Target, a GNAT family N-acetyltransferase from Methylobacterium: MSGPAPRITRNRSDAEEIAQHLAACSASFVPPLETRVGIADYSEKLARRAERFEAWEADRLVGLVAIYCPENGGDAFVSNVSTVPDRARRGIAQSLLAEALAHARQRARTMSLQVNRRAPALALYRRLGFEAVSEDGDTLTLRLPFVERSEVAPRPSASSERPNPS

Starting nanobody (VHH): QVQLVESGGGLVQAGGSLRLSCGASGTTYGINSMGWYRQASGKQRELVASIRDDDSTNYADSVKGRFTISRDNAKNTVYLQMNSLKPEDTAVYYCKAALLSFAGVYDYWGQGTQVTVSS

The two are predicted to dock like this:
């Protein structure tokens, strides 16, 4: 018996809901999130400043993508990609990130993010066409340009459909 | 990606004042803190002053009471007011912005601006 699909929203989460979500996700990050940031402060900033793409089961926030996206054609930045552990590997993060990419493509020239080289999600970002442009210790900075080709951009999916990075 | 441009450096006599500015562009909404570091010739880069997005500040002991960091959120600009300057304040001053994400904190640096304090 399959459960219902999660409800998808934009900018509906508040700081407390985000903090509860991130606390539940913290041990799944590499390294754990709370060793890198103060979760309460980070959650408040996301609620106040970020464009958020949310997945809910009932009142539980189960997936969150948060980005900063300029209106002036500059560079967008992915601040957060997370799914609660008991809903991992069900495509929630990929679906939310695809919506965030579609939003940013209309407003920015590039999108970037930072990720630990050992994080499982690195494979997802590479399939979506993100390329490493720098590293500092174990942290990679990945970048996806939006205006590079005149043809229709390949959809993020299997590796054979990715843009061919060089 | 954050780009930082410093200005306001120069030559000043001991006891004088300068005001440094650092403008940020790019993914500025993700910036958690901005600040100033300095590097004198042959020395390691050291913190001078920083300001977080909650307006809390931190100063090196050597500049407390003489330097003031402030920011203008509307322009994504941070300022360092430097008063009662001494020859030992001579250094290249670098702006830093710290970008906060699920990966932690990542630092971006400006190219630096020279401050020279003569006797």
């Amino acid at each position: 018996m399959s459960g219902p699909a999660p409800r998808i929203t934009r900018n509906r989460s508040d700081a407390e809901e985000i903090a509860q979500h991130l606390a539940a996700c913290s041990a799944s990050f590499v390294p754990p999130l709370e060793t890198r940031v103060g979760i309460a402060d980070y959650s408040e900033k996301l609620a106040r400043r970020a464009e958020r793409f949310e997945a809910w089961e009932a009142d539980r926030l189960v997936g969150l993508v948060a980005i900063y996206c300029p209106e002036n054609g500059g560079d967008a930045f992915v601040s957060n990609v997370s799914t609660v552990p008991d809903r991992a590997r069900r495509g929630i993060a990929q679906s939310l990130l695809a919506e965030a990419l579609a939003h940013a493509r209309q407003r920015a020239r590039t999108m970037s993010l930072q990720v630990n080289r050992r994080a499982p999600a690195l494979a997802l970002y590479r399939r979506l066409g993100f390329e490493a442009v720098s590293e500092d210790g174990d942290t990679l900075t990945l970048r996806l340009p939006f205006v590079e080709r005149s043809e229709v951009a390949p959809r993020p999916s299997a590796s054979s459909e990715r843009p061919n990075p060089s | 990606q954050v780009q930082l441009v410093e200005s306001g450096g120069g030559l000043v006599q001991a006891g004088g004042s300068l005001r440094l500015s650092c403008g940020a562009s790019g993914t500025t909404y993700g910036i958690n803190s901005m600040g100033w570091y300095r590097q004198a010739s042959g020395k390691q880069r050291e913190l001078v002053a920083s300001i977080r997005d909650d307006d809390s500040t931190n100063y090196a002991d050597s500049v407390k009471g003489r330097f003031t960091i402030s920011r203008d959120n509307a322009k994504n600009t941070v300022y360092l007011q430097m008063n009662s300057l001494k020859p030992e304040d001579t250094a290249v001053y670098y702006c830093k912005a710290a970008l906060l994400s699920f990966a932690g904190v990542y630092d971006y640096w400006g190219q630096g601006t020279q401050v020279t304090v003569s006797s």

The site spans target strands (including Y68, F77, S79 and Q114), helices (including R36, D41, Y42, K45, R48 and R49) and loop residues such as F29 and V37. Initially, the binder's CDR1 lies near Y68 and F77, CDR2 forms salt bridges with D41 and K45, and CDR3 reaches both strands and helices. Numbering is sequential along each chain, without an antibody scheme. All structures and binding effects here are computed, not measured.

## Round 1

N32D/D53Y/S101N, one mutation in each CDR, comes out far behind the starting design in the prediction. Originally, binder N32 grazes target K45, D53 forms a salt bridge with it, and S101 rests against target F77 and S79. The variant has no reliable pose, and the loss cannot be assigned to one mutation.

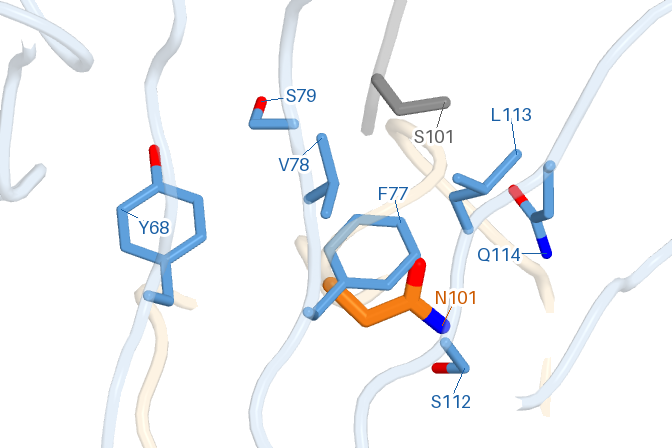
S101N near target F77, S79 and Q114, overlaid on the earlier pose, with the old side chain gray, the new one orange and target residues blue. Throughout, dashed lines are the polar contacts of just the one model drawn; the text goes by what most predictions agree on, which may be fewer bonds.

## Round 2

S56R/S101N gives a large predicted loss, with no dependable placement of the binder. Its CDR2 residue S56 had no steady target contact, whereas S101 lay against the target strands. The mutation shared with round 1, S101N, is a suspect but is not isolated here.

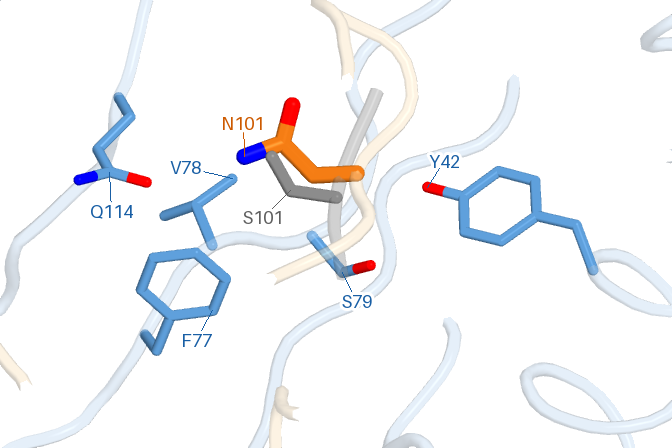
S101N with target Y42, F77, S79 and Q114.

## Round 3

With G104Y in CDR3, predicted binding is sharply reduced. The glycine only brushes target R36 and V37, and the tyrosine variant yields no trustworthy pose. The ring may lack room, or the loop may need glycine's backbone freedom.

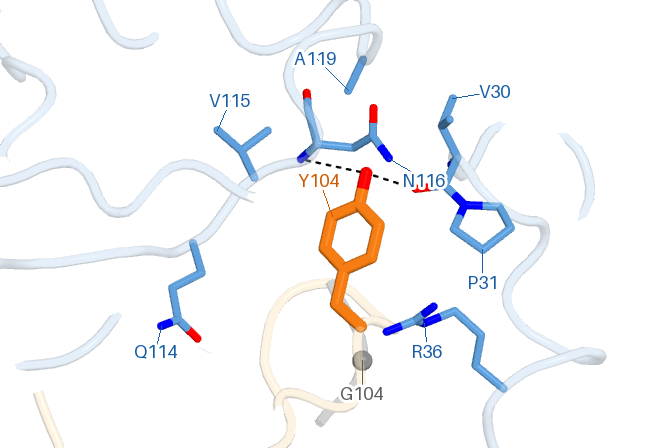
G104Y with target P31, R36 and Q114.

## Round 4

L100Y in CDR3 is a poorer predicted binder. Leucine contacts target V37 and Y42, while tyrosine retains only Y42. A new salt bridge from binder D53 to target R48 does not compensate, suggesting that this hydrophobic patch suits an aliphatic side chain better.

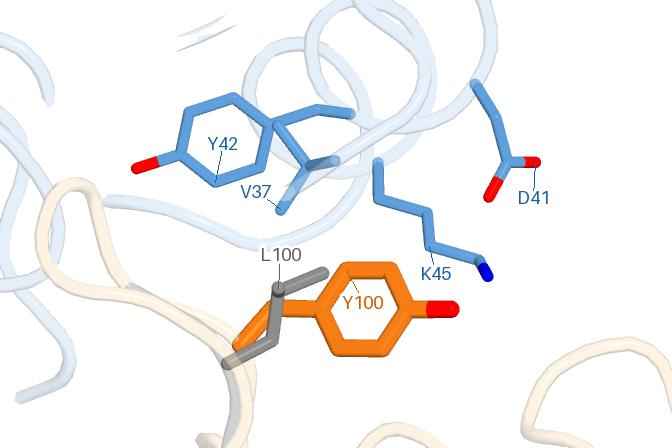
L100Y with target V37, D41, Y42 and K45.

## Round 5

Under G30A/S101N/F102A, the modelled interface deteriorates, and the pose is uncertain. Binder G30, in CDR1, was only loosely near target K45 and Y68. F102, in CDR3, nestled against target F29, S79, N80 and V81, its backbone hydrogen-bonding to Y42 and S79. Removing that ring is plausibly costly, although the other mutations confound the comparison.

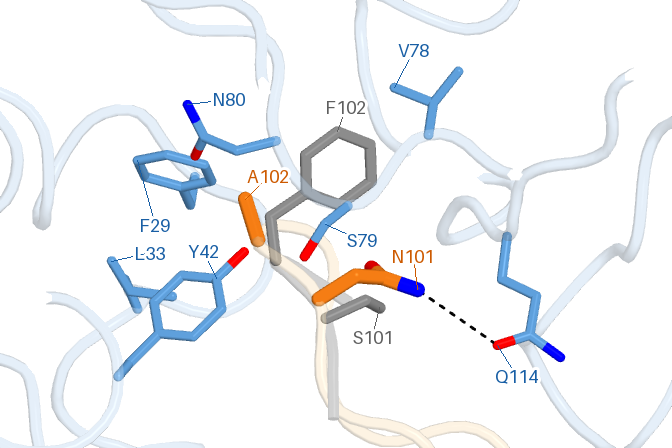
F102A and S101N with target F29, Y42, S79 and N80.

## Round 6

S101F comes out far behind in the prediction. The serine fits against target F77 and S79, but no credible complex emerges with phenylalanine. Although an aromatic neighbour might seem to invite a ring, the space is probably too tight.

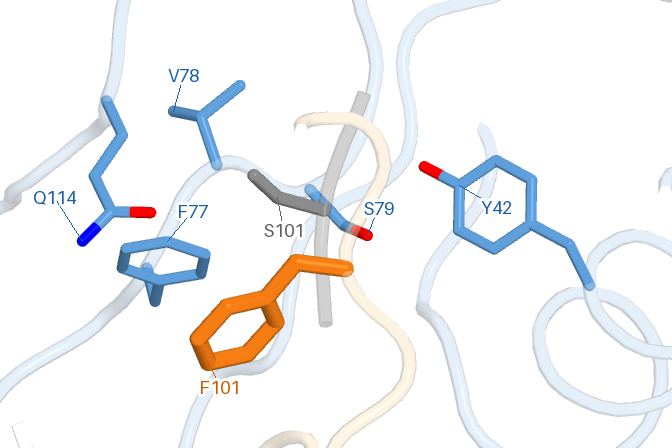
S101F with target Y42, F77 and S79.

## Round 7

With G30A/N32D/L100I, the modelled interface improves, and this design becomes the running best. The methyl group of binder A30 meets target Y68 and F77, and D32 turns a glancing contact with target K45 into a salt bridge. I100 keeps target Y42 but loses V37.

Elsewhere, binder Q1 hydrogen-bonds to target S112 and D53 pairs with R48, while I31 loses its backbone hydrogen bond to K45. Added packing and charge pairing could explain the gain, but no mutation can be credited individually.

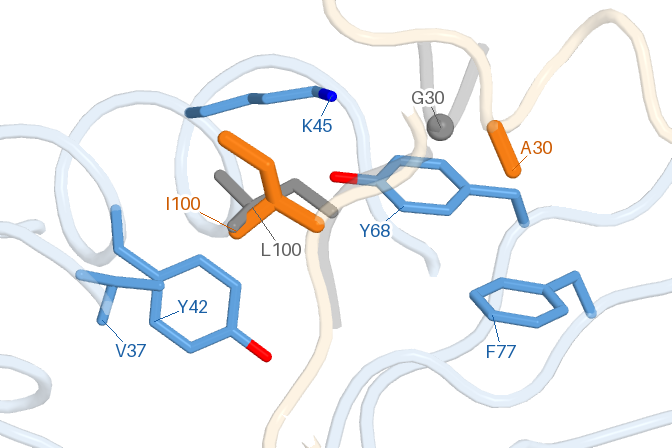
L100I and G30A with target V37, Y42, Y68 and F77.

## Round 8

D53Y alone produces a large predicted loss. In the running best, this CDR2 aspartate forms salt bridges with target R48 and R49. A neutral tyrosine cannot make them, which may be why no reliable pose is found in this background.

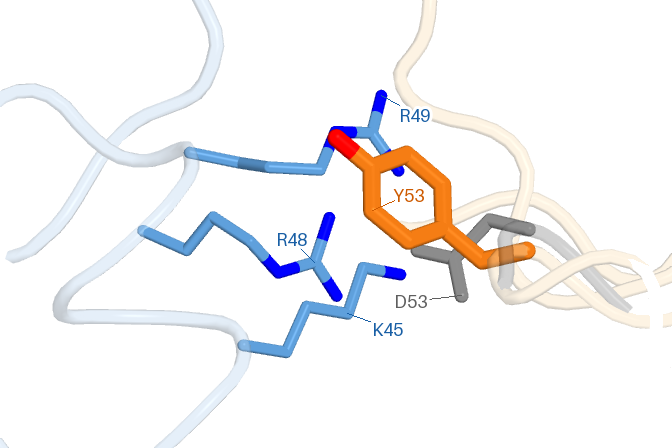
D53Y near target K45, R48 and R49, overlaid on the earlier pose.

## Round 9

Y29S/S101N is a poorer predicted binder. In CDR1, Y29 lay against target Y68, C69 and P70, with a backbone hydrogen bond to R49; serine merely skims R49 and Y68. Binder N101 retains target F77 and S79 and adds a hydrogen bond to Q114, but binder L99 loses contact with F77. Either mutation could be responsible.

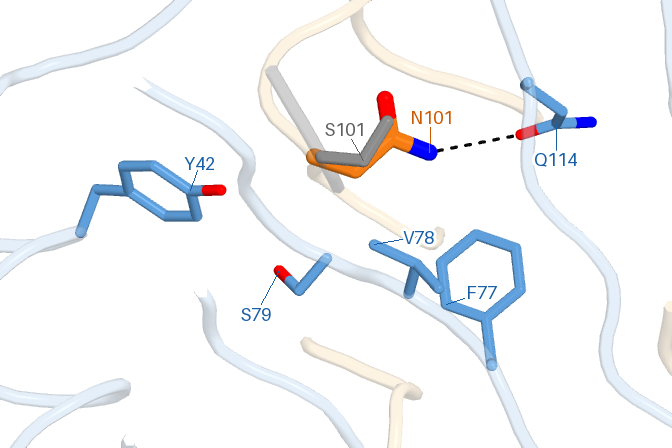
S101N with target F77, S79 and Q114.

## Round 10

With S101N alone, predicted binding is greatly reduced. The asparagine again keeps target F77 and S79 and hydrogen-bonds to Q114. Binder A30 gains a backbone hydrogen bond to target K45, while Q1 loses S112 and T27 loses D75. The larger side chain may disturb how the binder sits, though these contacts hardly explain so large a loss.

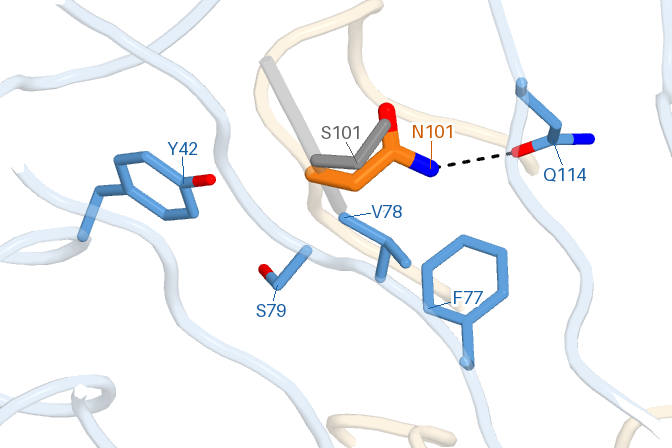
S101N beside target Y42, F77, S79 and Q114.

## Round 11

Y29S alone comes out ahead in the prediction and is carried forward. Serine gives up the ring's packing on target Y68, C69 and P70 but keeps the backbone hydrogen bond to R49, and binder A30 gains one to target K45. A smaller residue may let CDR1 settle against the helix. The result also points to S101N as the liability in round 9.

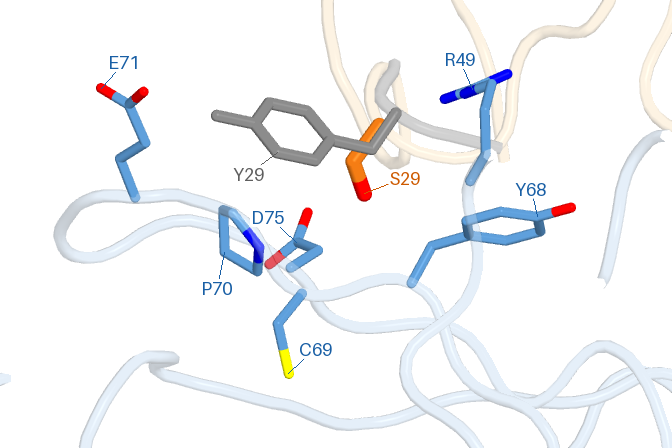
Y29S with target R49, Y68, C69 and P70.

## Round 12

D53Y/Y106F yields a predicted gain and becomes the running best. Binder Y53 exchanges the salt bridges to target R48 and R49 for packing on K45 and R49, whose long side chains can accommodate a ring, and a backbone hydrogen bond to R49. In CDR3, F106 still rests on target Q114 and T139 but loses tyrosine's hydrogen bonds to R36 and T139.

Binder I31 regains its hydrogen bond to target K45, and R52 forms a salt bridge with target D41, although binder D32 now lies near that like charge. The contrast with round 8 suggests that Y53 depends on context, since both Y29S and Y106F now accompany it.

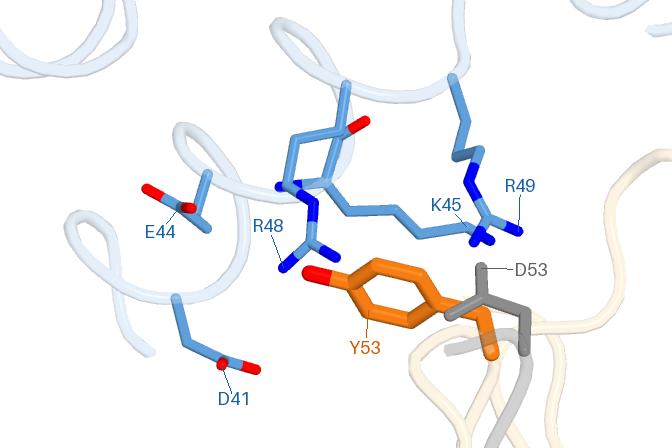
D53Y with target K45, R48 and R49.

## Round 13

S29R/Y53W/G104E is a much poorer predicted binder, with no dependable pose. All three side chains grow: binder S29 was only lightly touching the target around Y68 and P70, Y53 lay on K45 and R49, and G104 skirted R36 and V37. The second loss involving position 104 fits a need for glycine, without isolating it.

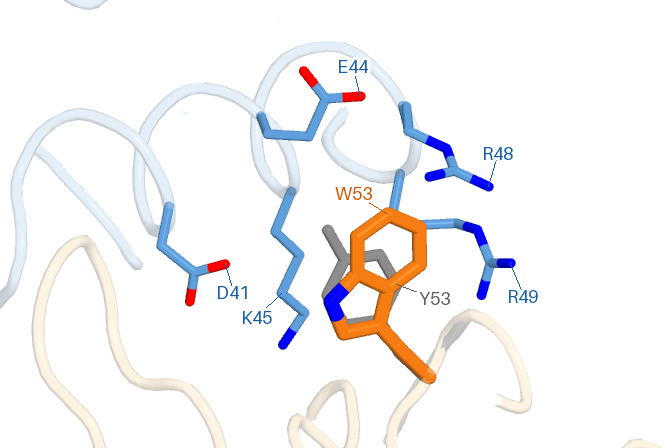
Y53W near target K45, R48 and R49, overlaid on the earlier pose.

## Round 14

G26M/S101N leaves predicted binding essentially unchanged and is not kept. In CDR1, methionine reaches target F77, where glycine only grazed D75. Binder N101 keeps its packing and adds the hydrogen bond to target Q114.

Binder T27 moves from target D75 to P70, and framework A74 hydrogen-bonds through its backbone to target N72. Binder I31 loses its bond to K45, while D32 is no longer close to target D41. The methionine's packing may offset a cost of N101.

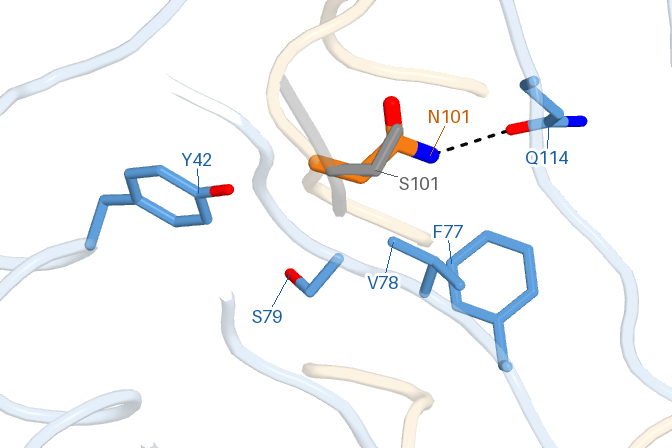
S101N with target Y42, F77, S79 and Q114.

## Round 15

With S29F/I100F/F102L, the modelled interface deteriorates markedly, and the pose shifts. The new binder F29 makes a backbone hydrogen bond to target R49, and F100 contacts V37 and Y42 as isoleucine did. L102 keeps target F29 and the backbone bond to S79, but loses the packing on S79, N80 and V81 and the bond to Y42.

Binder T27 also leaves target D75, Y53 loses its bond to R49, and D32 moves away from D41. Poorer filling around position 102 is a plausible cause, though not a separable one.

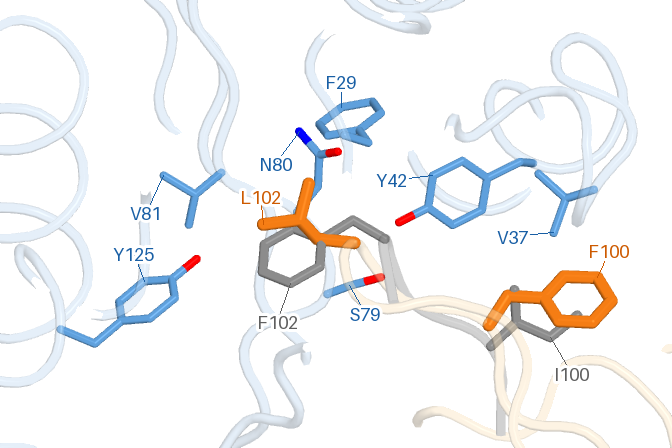
F102L and I100F with target F29, V37, Y42, N80 and V81.

## Round 16

S101N alone comes out far behind in the prediction. Serine's fit against target F77 and S79 gives way to an unresolved pose. This supports the inference that G26M masks a penalty in round 14.

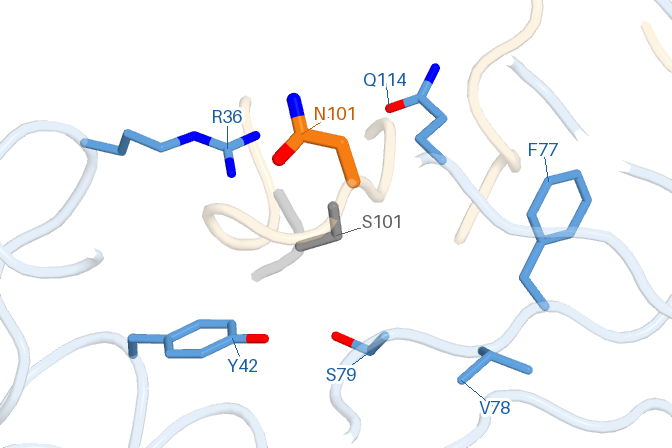
S101N with target R36, F77, S79 and Q114.

## Final design

The overall best is the round 12 design, Y29S/G30A/N32D/D53Y/L100I/Y106F. It comes out far ahead of the start in the prediction, with a confidently modelled interface.

Final sequence: QVQLVESGGGLVQAGGSLRLSCGASGTTSAIDSMGWYRQASGKQRELVASIRYDDSTNYADSVKGRFTISRDNAKNTVYLQMNSLKPEDTAVYYCKAALISFAGVFDYWGQGTQVTVSS

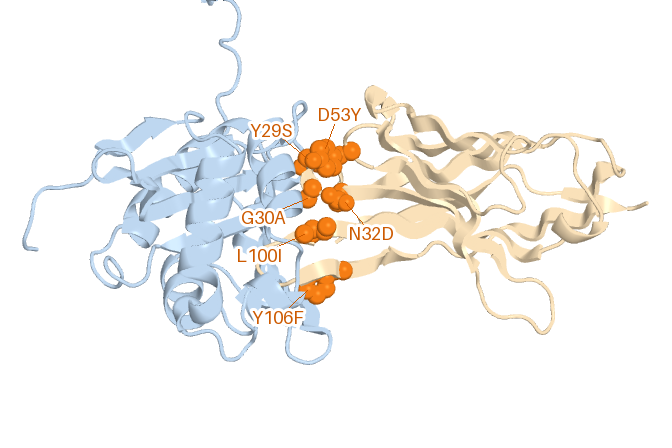
The final complex, with the target pale blue, the binder pale orange and side chains that differ from the start as orange spheres.

The predictions favor a closely fitted CDR3. Binder F102 appears central, with its ring against target F29 and S79 to V81 and its backbone bonded to Y42 and S79. Around it, the preferred residues are an aliphatic one at 100 for target V37 and Y42, a small serine at 101 for F77 and S79, and glycine at 104. Binder L99 adds packing on target F77, and A103 and F106 meet Q114.

In CDR1, the models favor small residues at 29 and 30, with backbone hydrogen bonds from 30 and 31 to target K45. In CDR2, R52 pairs with target D41, and Y53 lies on K45 and R49, although that tyrosine is favored only alongside S29 and F106. Binder D32 ends up near the like-charged D41, so its own value is uncertain.

The predictions argue against enlarging binder positions 101 or 104 and against tyrosine at 100. Shrinking F102 also looks unfavorable, though it is tested only in combination. An extra hydrogen bond, such as that from N101 to target Q114, is not enough to improve predicted binding.